The target is the yeast cell wall synthesis Kre9/Knh1-like N-terminal domain-containing protein from Absidia.

Target sequence: MIFASWSVLFISLVGAQQIPLVSITAPVQNAAYSAGQRLVISWLNPQVDVIPQIQICRGAPNALQPIAVIALNVDAKANGSYAYEIPSDYQYGNDYAFILGLPPNVVITSPFTINAKTRT

Starting nanobody, numbered sequentially along the chain: QVQLVESGGGLVQPGGSLRLSCAASGFTFSSASMNWYRQVPGQGLEWVTSIGSDGKTYYADSVKGRFTVSRDNPKSTVSLQMNSLKPEDTGVYYCMAYQTTGGYRFHWGQGTQVTVSS

Every structure here is predicted, and every binding outcome is computed from it rather than measured.

## R105L in CDR3

The first mutant carries R105L, at a binder position with no stable target contact. Predicted binding is essentially unchanged. Leucine finds no partner either, and the starting design remains the parent sequence.

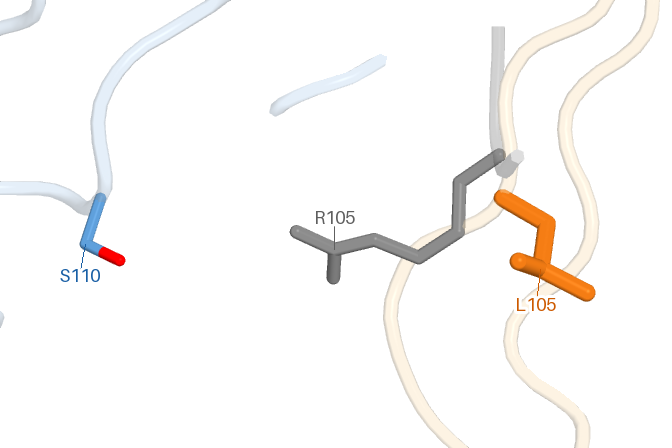
R105L near target S110, with the old side chain gray, the new one orange and the target blue. Here and below, any dashes link polar atoms that lie close in one sampled model; the description keeps to bonds found in a majority of the models.

## N35D, Y98H, Y104D and R105P

Binder N35, in CDR1, hydrogen-bonds to target N62, and Y98, in CDR3, rests against target P61 and N62. Y104 and R105 make no lasting contact. The predicted effect is strongly negative, and no reliable binding arrangement emerges. Disturbing N62's partners is a plausible cause, though no substitution is isolated.

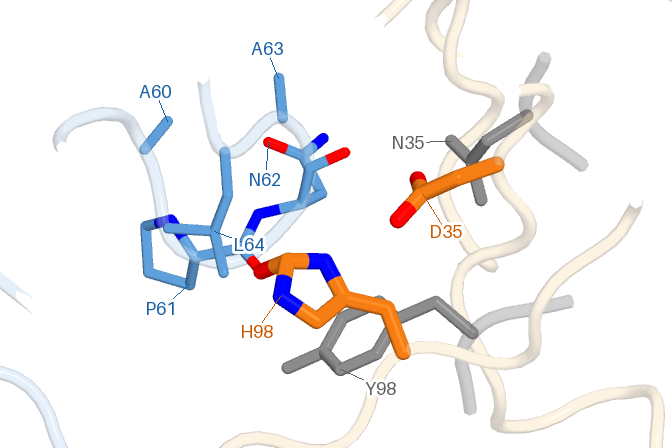
Y98H and N35D beside target residues A60 to L64.

## Y98L, G102K and F106Y

Binder Y98 touches target P61 and N62, F106 touches target P61 and I108, and G102 has no regular partner. Predicted binding is improved, making this mutant the parent sequence. L98 keeps both contacts, Y106 lies against I108, K102 stays free, and framework E46 meets target P66. Position 98 apparently needs no aromatic ring, but the credit cannot be divided.

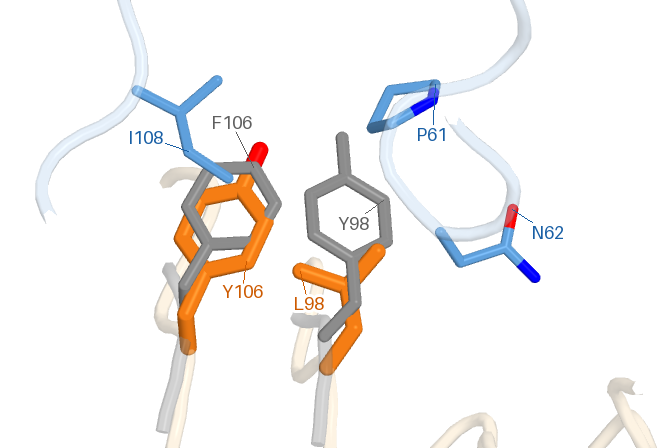
F106Y and Y98L with target P61, N62 and I108.

## G52E in CDR2

Binder G52 has no consistent contact with the target. G52E is predicted to boost binding greatly and is carried forward. Glutamate hydrogen-bonds to target N62, and binder Y106 now leans on target P61. The likely explanation is reach: the longer side chain brings a hydrogen-bond acceptor to the asparagine's amide.

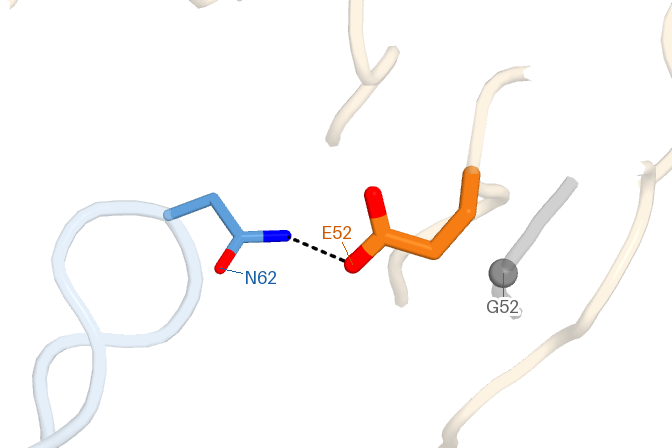
G52E beside target N62.

## Y106F in CDR3

In the parent sequence, Y106 contacts target P61 and I108 and hydrogen-bonds to the P61 backbone. Y106F is expected to hurt. Phenylalanine keeps the packing but lacks the hydroxyl, and the lost bond probably outweighs a new one from binder S50 to the target's N62 backbone.

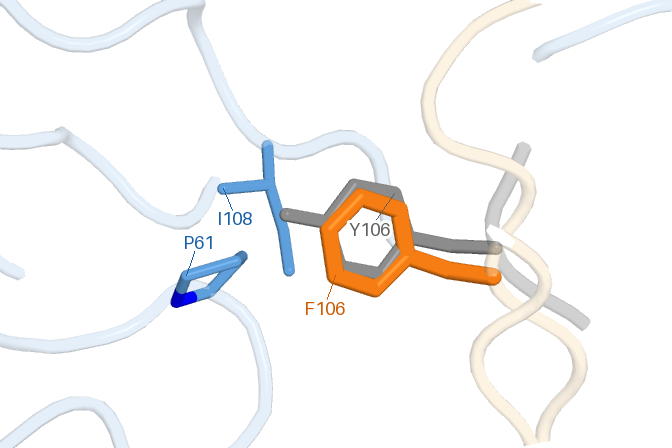
Y106F with target P61 and I108.

## S50F in CDR2

Binder S50 hydrogen-bonds to target N62. With S50F, predicted binding is sharply reduced. The ring presses against target N62 and A63, and binder W47 gains a bond to the N62 backbone, but binder N35, Y37 and E52 all lose their bonds to that residue. Bulk here seems to disrupt the polar network.

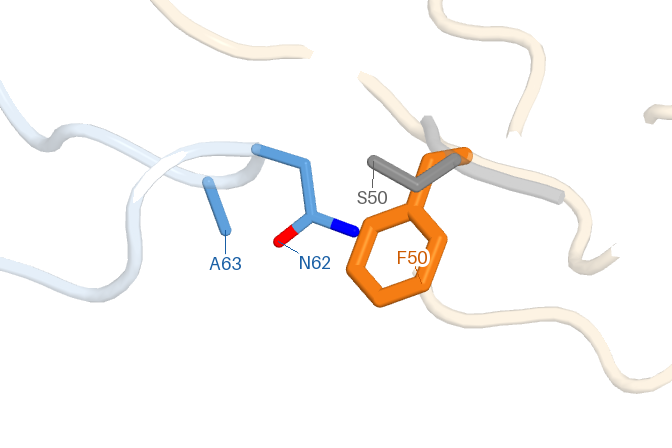
S50F with target N62 and A63.

## S33L, L98Q, Y104E and Y106W

Binder S33 grazes target N62, while L98, Y104 and Y106 all touch target P61, with L98 also reaching N62 and Y106 reaching I108. The combination is expected to hurt badly, and the binder cannot be placed with confidence. Replacing the proline's neighbors together may remove its nonpolar cover.

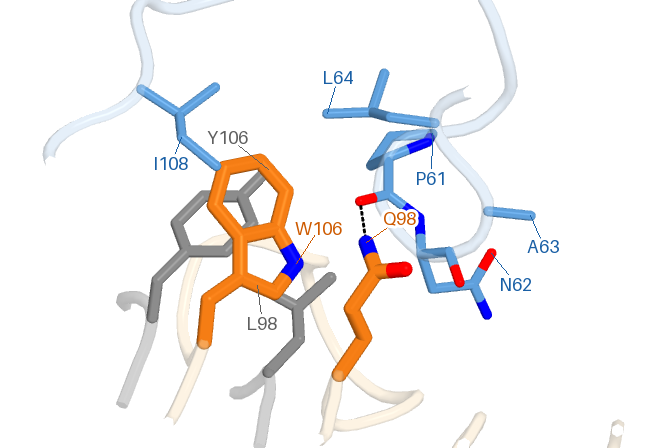
Y106W and L98Q with target P61 to L64 and I108.

## E52Y, Q99T and T101G

Binder E52 hydrogen-bonds to target N62, whereas Q99 and T101 have no stable contacts. The predicted effect is negative. Y52 still bonds to N62 and also packs against it, and the other two positions remain unengaged, so the contacts do not explain the loss.

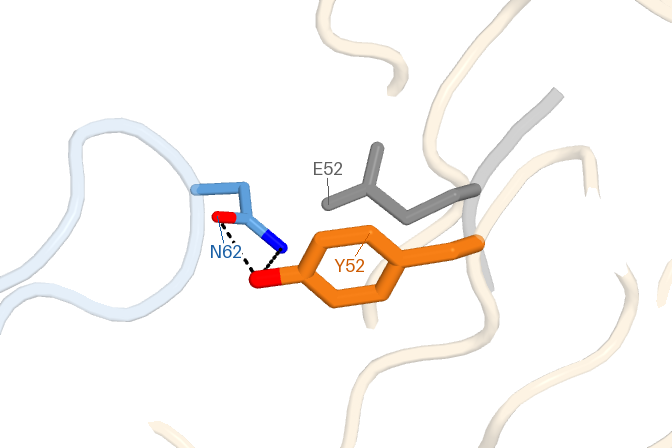
E52Y beside target N62.

## E52Q, Y104W and Y106R

Binder E52 bonds to target N62, both tyrosines sit against target P61, and Y106 also meets I108. These substitutions are predicted to diminish binding severely, leaving no trustworthy complex. Charged arginine may suit the nonpolar patch poorly, although the other changes could contribute.

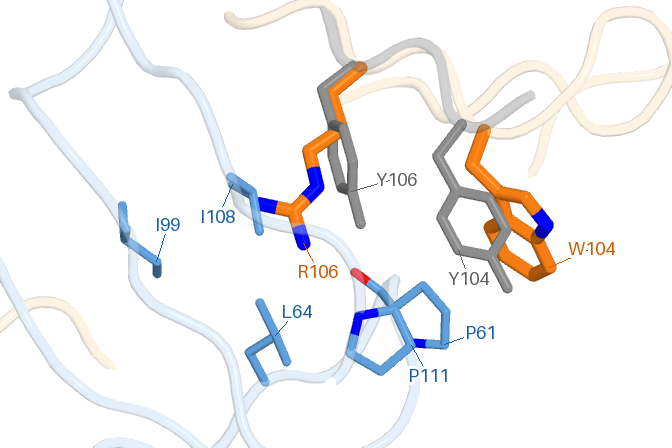
Y106R and Y104W overlaid on the parent's pose, near target P61, L64 and I108.

## Y104T in CDR3

Binder Y104 lies against target P61. On its own, Y104T is expected to hurt. Threonine makes no persistent contact, probably because it is too short to reach the proline in this parent's arrangement.

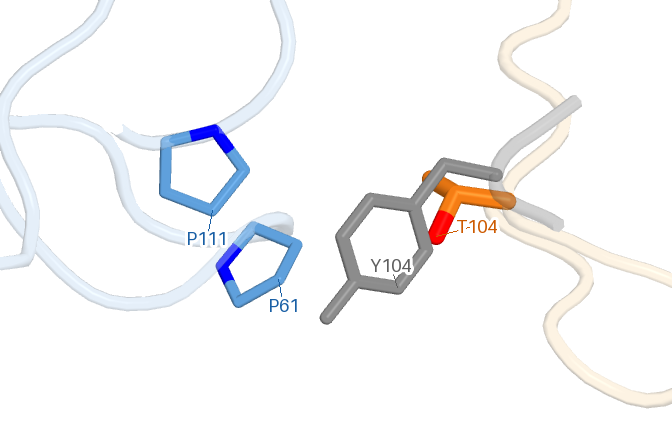
Y104T with target P61 and P111.

## S33L, L98Y and Y106Q

Binder S33 brushes target N62, L98 touches P61 and N62, and Y106 spans P61 and I108. Predicted binding is greatly reduced, with no dependable placement of the binder. The starting design accommodates tyrosine at 98, so suspicion falls more on S33L or the lost ring at 106.

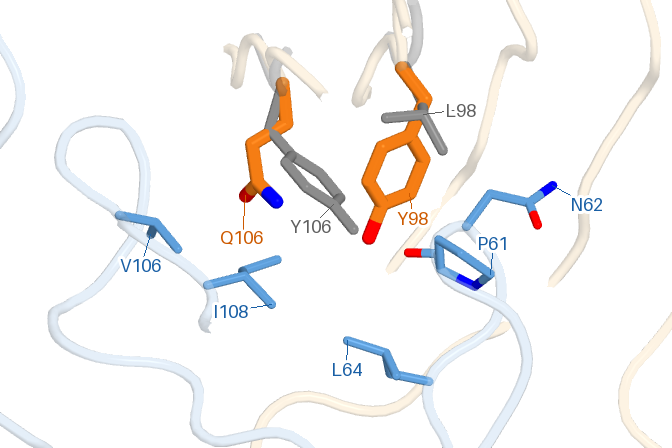
Y106Q and L98Y overlaid on the parent's pose, near target P61, N62 and I108.

## Y58E, L98T, Y104T and Y106F

Binder Y58, in CDR2, has no stable partner. L98, Y104 and Y106 surround target P61, with Y106 bonding to its backbone. The predicted effect is positive, and this mutant becomes the parent sequence.

T98 now supplies the bond to the P61 backbone, T104 touches P61, F106 contacts target P61, L64 and I108, and E58 grazes target A63. Binder N35 switches to the N62 backbone, S33 settles against N62, and Y37 trades its N62 bond for packing against target P66.

Y104T and Y106F are each unfavorable alone, so context matters. Plausibly, threonine's hydroxyl at 98 makes the tyrosine hydroxyl at 106 dispensable, though no mutant tests L98T separately.

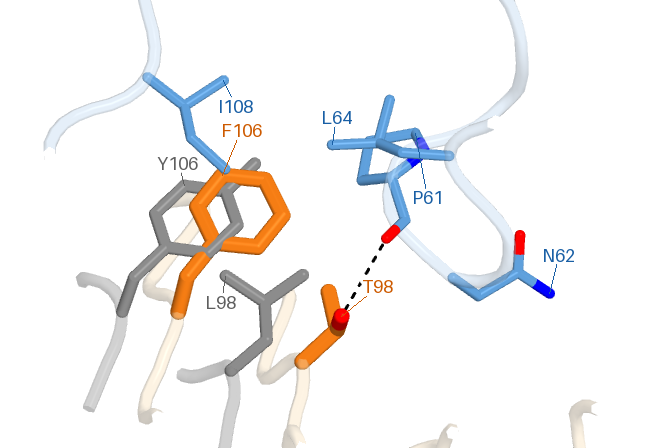
Y106F and L98T with target P61, N62, L64 and I108.

## S50G, E52F and T98R

Binder S50 lightly touches target N62 and A63, E52 bonds to N62, and T98 bonds to the P61 backbone. This mutant is predicted to diminish binding substantially. G50 and F52 make no stable contact, and R98 only rests against N62. Neighboring contacts rearrange, but probably cannot compensate for the bonds lost at 52 and 98.

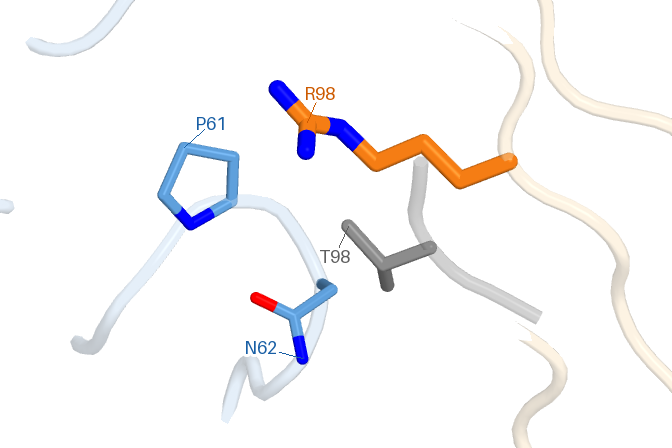
T98R with target P61 and N62.

## N35D, S50K, T98K and F106Q

Binder N35 and T98 bond to the target backbone at N62 and P61 respectively, S50 skims N62 and A63, and F106 covers P61, L64 and I108. The predicted effect is strongly negative. The binder shifts: K98 bonds to N62, but D35, K50 and Q106 make only glancing contact, and framework Y37 loses its bond to the L64 backbone. Added charges and the missing ring may both contribute.

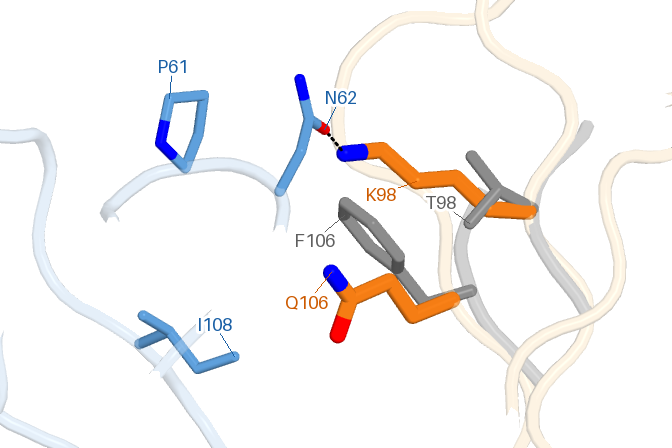
T98K and F106Q with target P61, N62 and I108, the parent overlaid on the new pose.

## F106Y in CDR3

Binder F106 sits against target P61, L64 and I108. With F106Y, predicted binding is about the same, and the parent sequence keeps phenylalanine. Tyrosine makes the same contacts, consistent with its hydroxyl adding little once T98 bonds to P61.

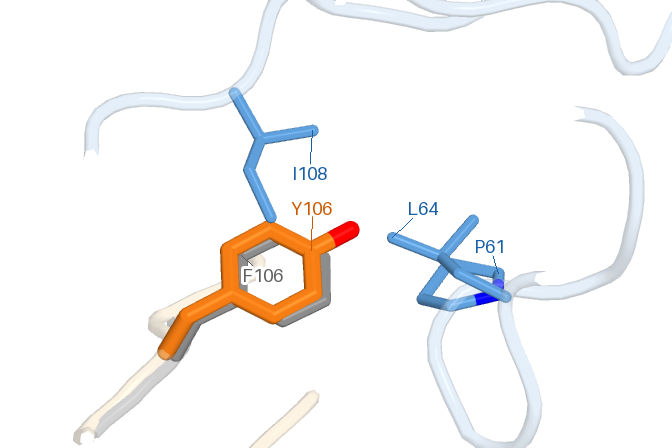
F106Y with target P61, L64 and I108.

## S33L, N35Y and F106P

Binder S33 and N35 engage target N62, while F106 covers the nonpolar patch around P61. These substitutions are expected to hurt considerably, and no convincing complex forms. Larger residues may crowd N62, and proline may distort CDR3 while removing its aromatic contact.

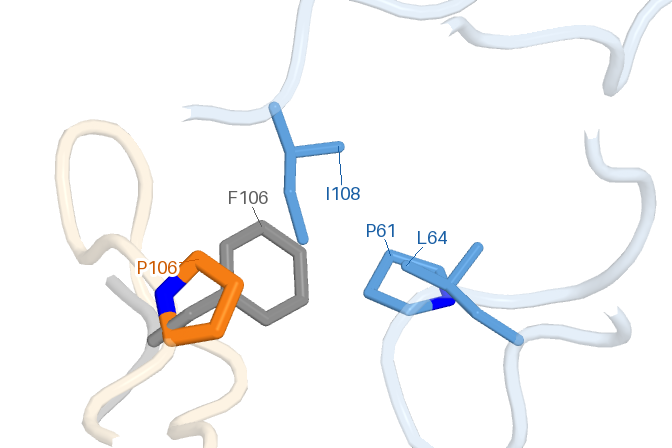
F106P overlaid on the parent's pose, near target P61, L64 and I108.

## S50G, T98K and F106Y

Binder S50 brushes target N62 and A63, T98 bonds to the P61 backbone, and F106 touches P61, L64 and I108. Predicted binding is heavily reduced. G50 loses contact, K98 touches only N62, and Y106 only P61. Since F106Y alone is neutral, T98K or S50G is the likelier cause.

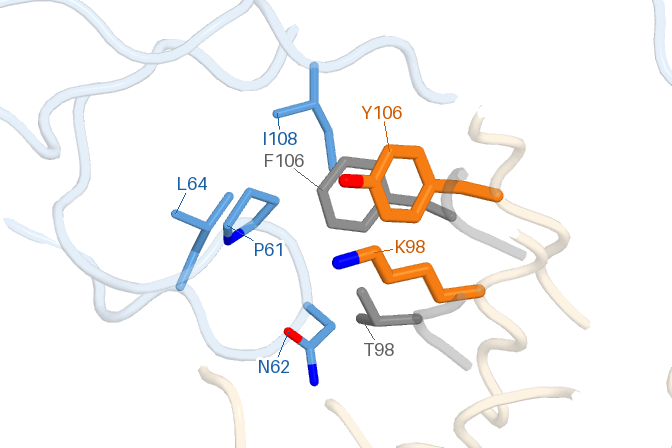
F106Y and T98K with target P61, N62, L64 and I108.

## The resulting design

The best design carries G52E, Y58E, Y98T, G102K and Y104T relative to the start. Its predicted binding is greatly improved, and its interface is modelled with confidence.

Final sequence: QVQLVESGGGLVQPGGSLRLSCAASGFTFSSASMNWYRQVPGQGLEWVTSIESDGKTEYADSVKGRFTVSRDNPKSTVSLQMNSLKPEDTGVYYCMATQTTKGTRFHWGQGTQVTVSS

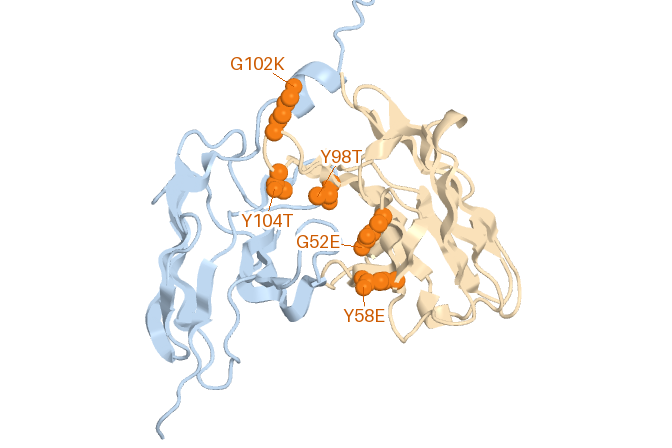
The final complex, with the target pale blue, the binder pale orange and the changed side chains as orange spheres.

## What this target wants

The predictions favor polar partners for target N62 and nonpolar cover for P61, L64 and I108. Glutamate at binder position 52 is the clearest single gain, joining the small polar S33, N35 and S50 around N62. Position 106 suits phenylalanine or tyrosine, and a hydrogen bond to the P61 backbone appears valuable, whether from Y106 or T98. Threonine at 104 is favored only alongside its companion substitutions.

The binder's framework, never varied here, supplies the rest. Y37 and the L45 backbone bond to target L64 and Q55 respectively, W47 meets Q65, and L45, Y94, W108 and Q110 cover the target's P103, P104 and V106 region.

The predictions disfavor bulky phenylalanine at 50. They also disfavor combinations containing leucine at 33, a replacement for N35, lysine or arginine at 98, or tryptophan, arginine, glutamine or proline at 106, though none of these is tested alone.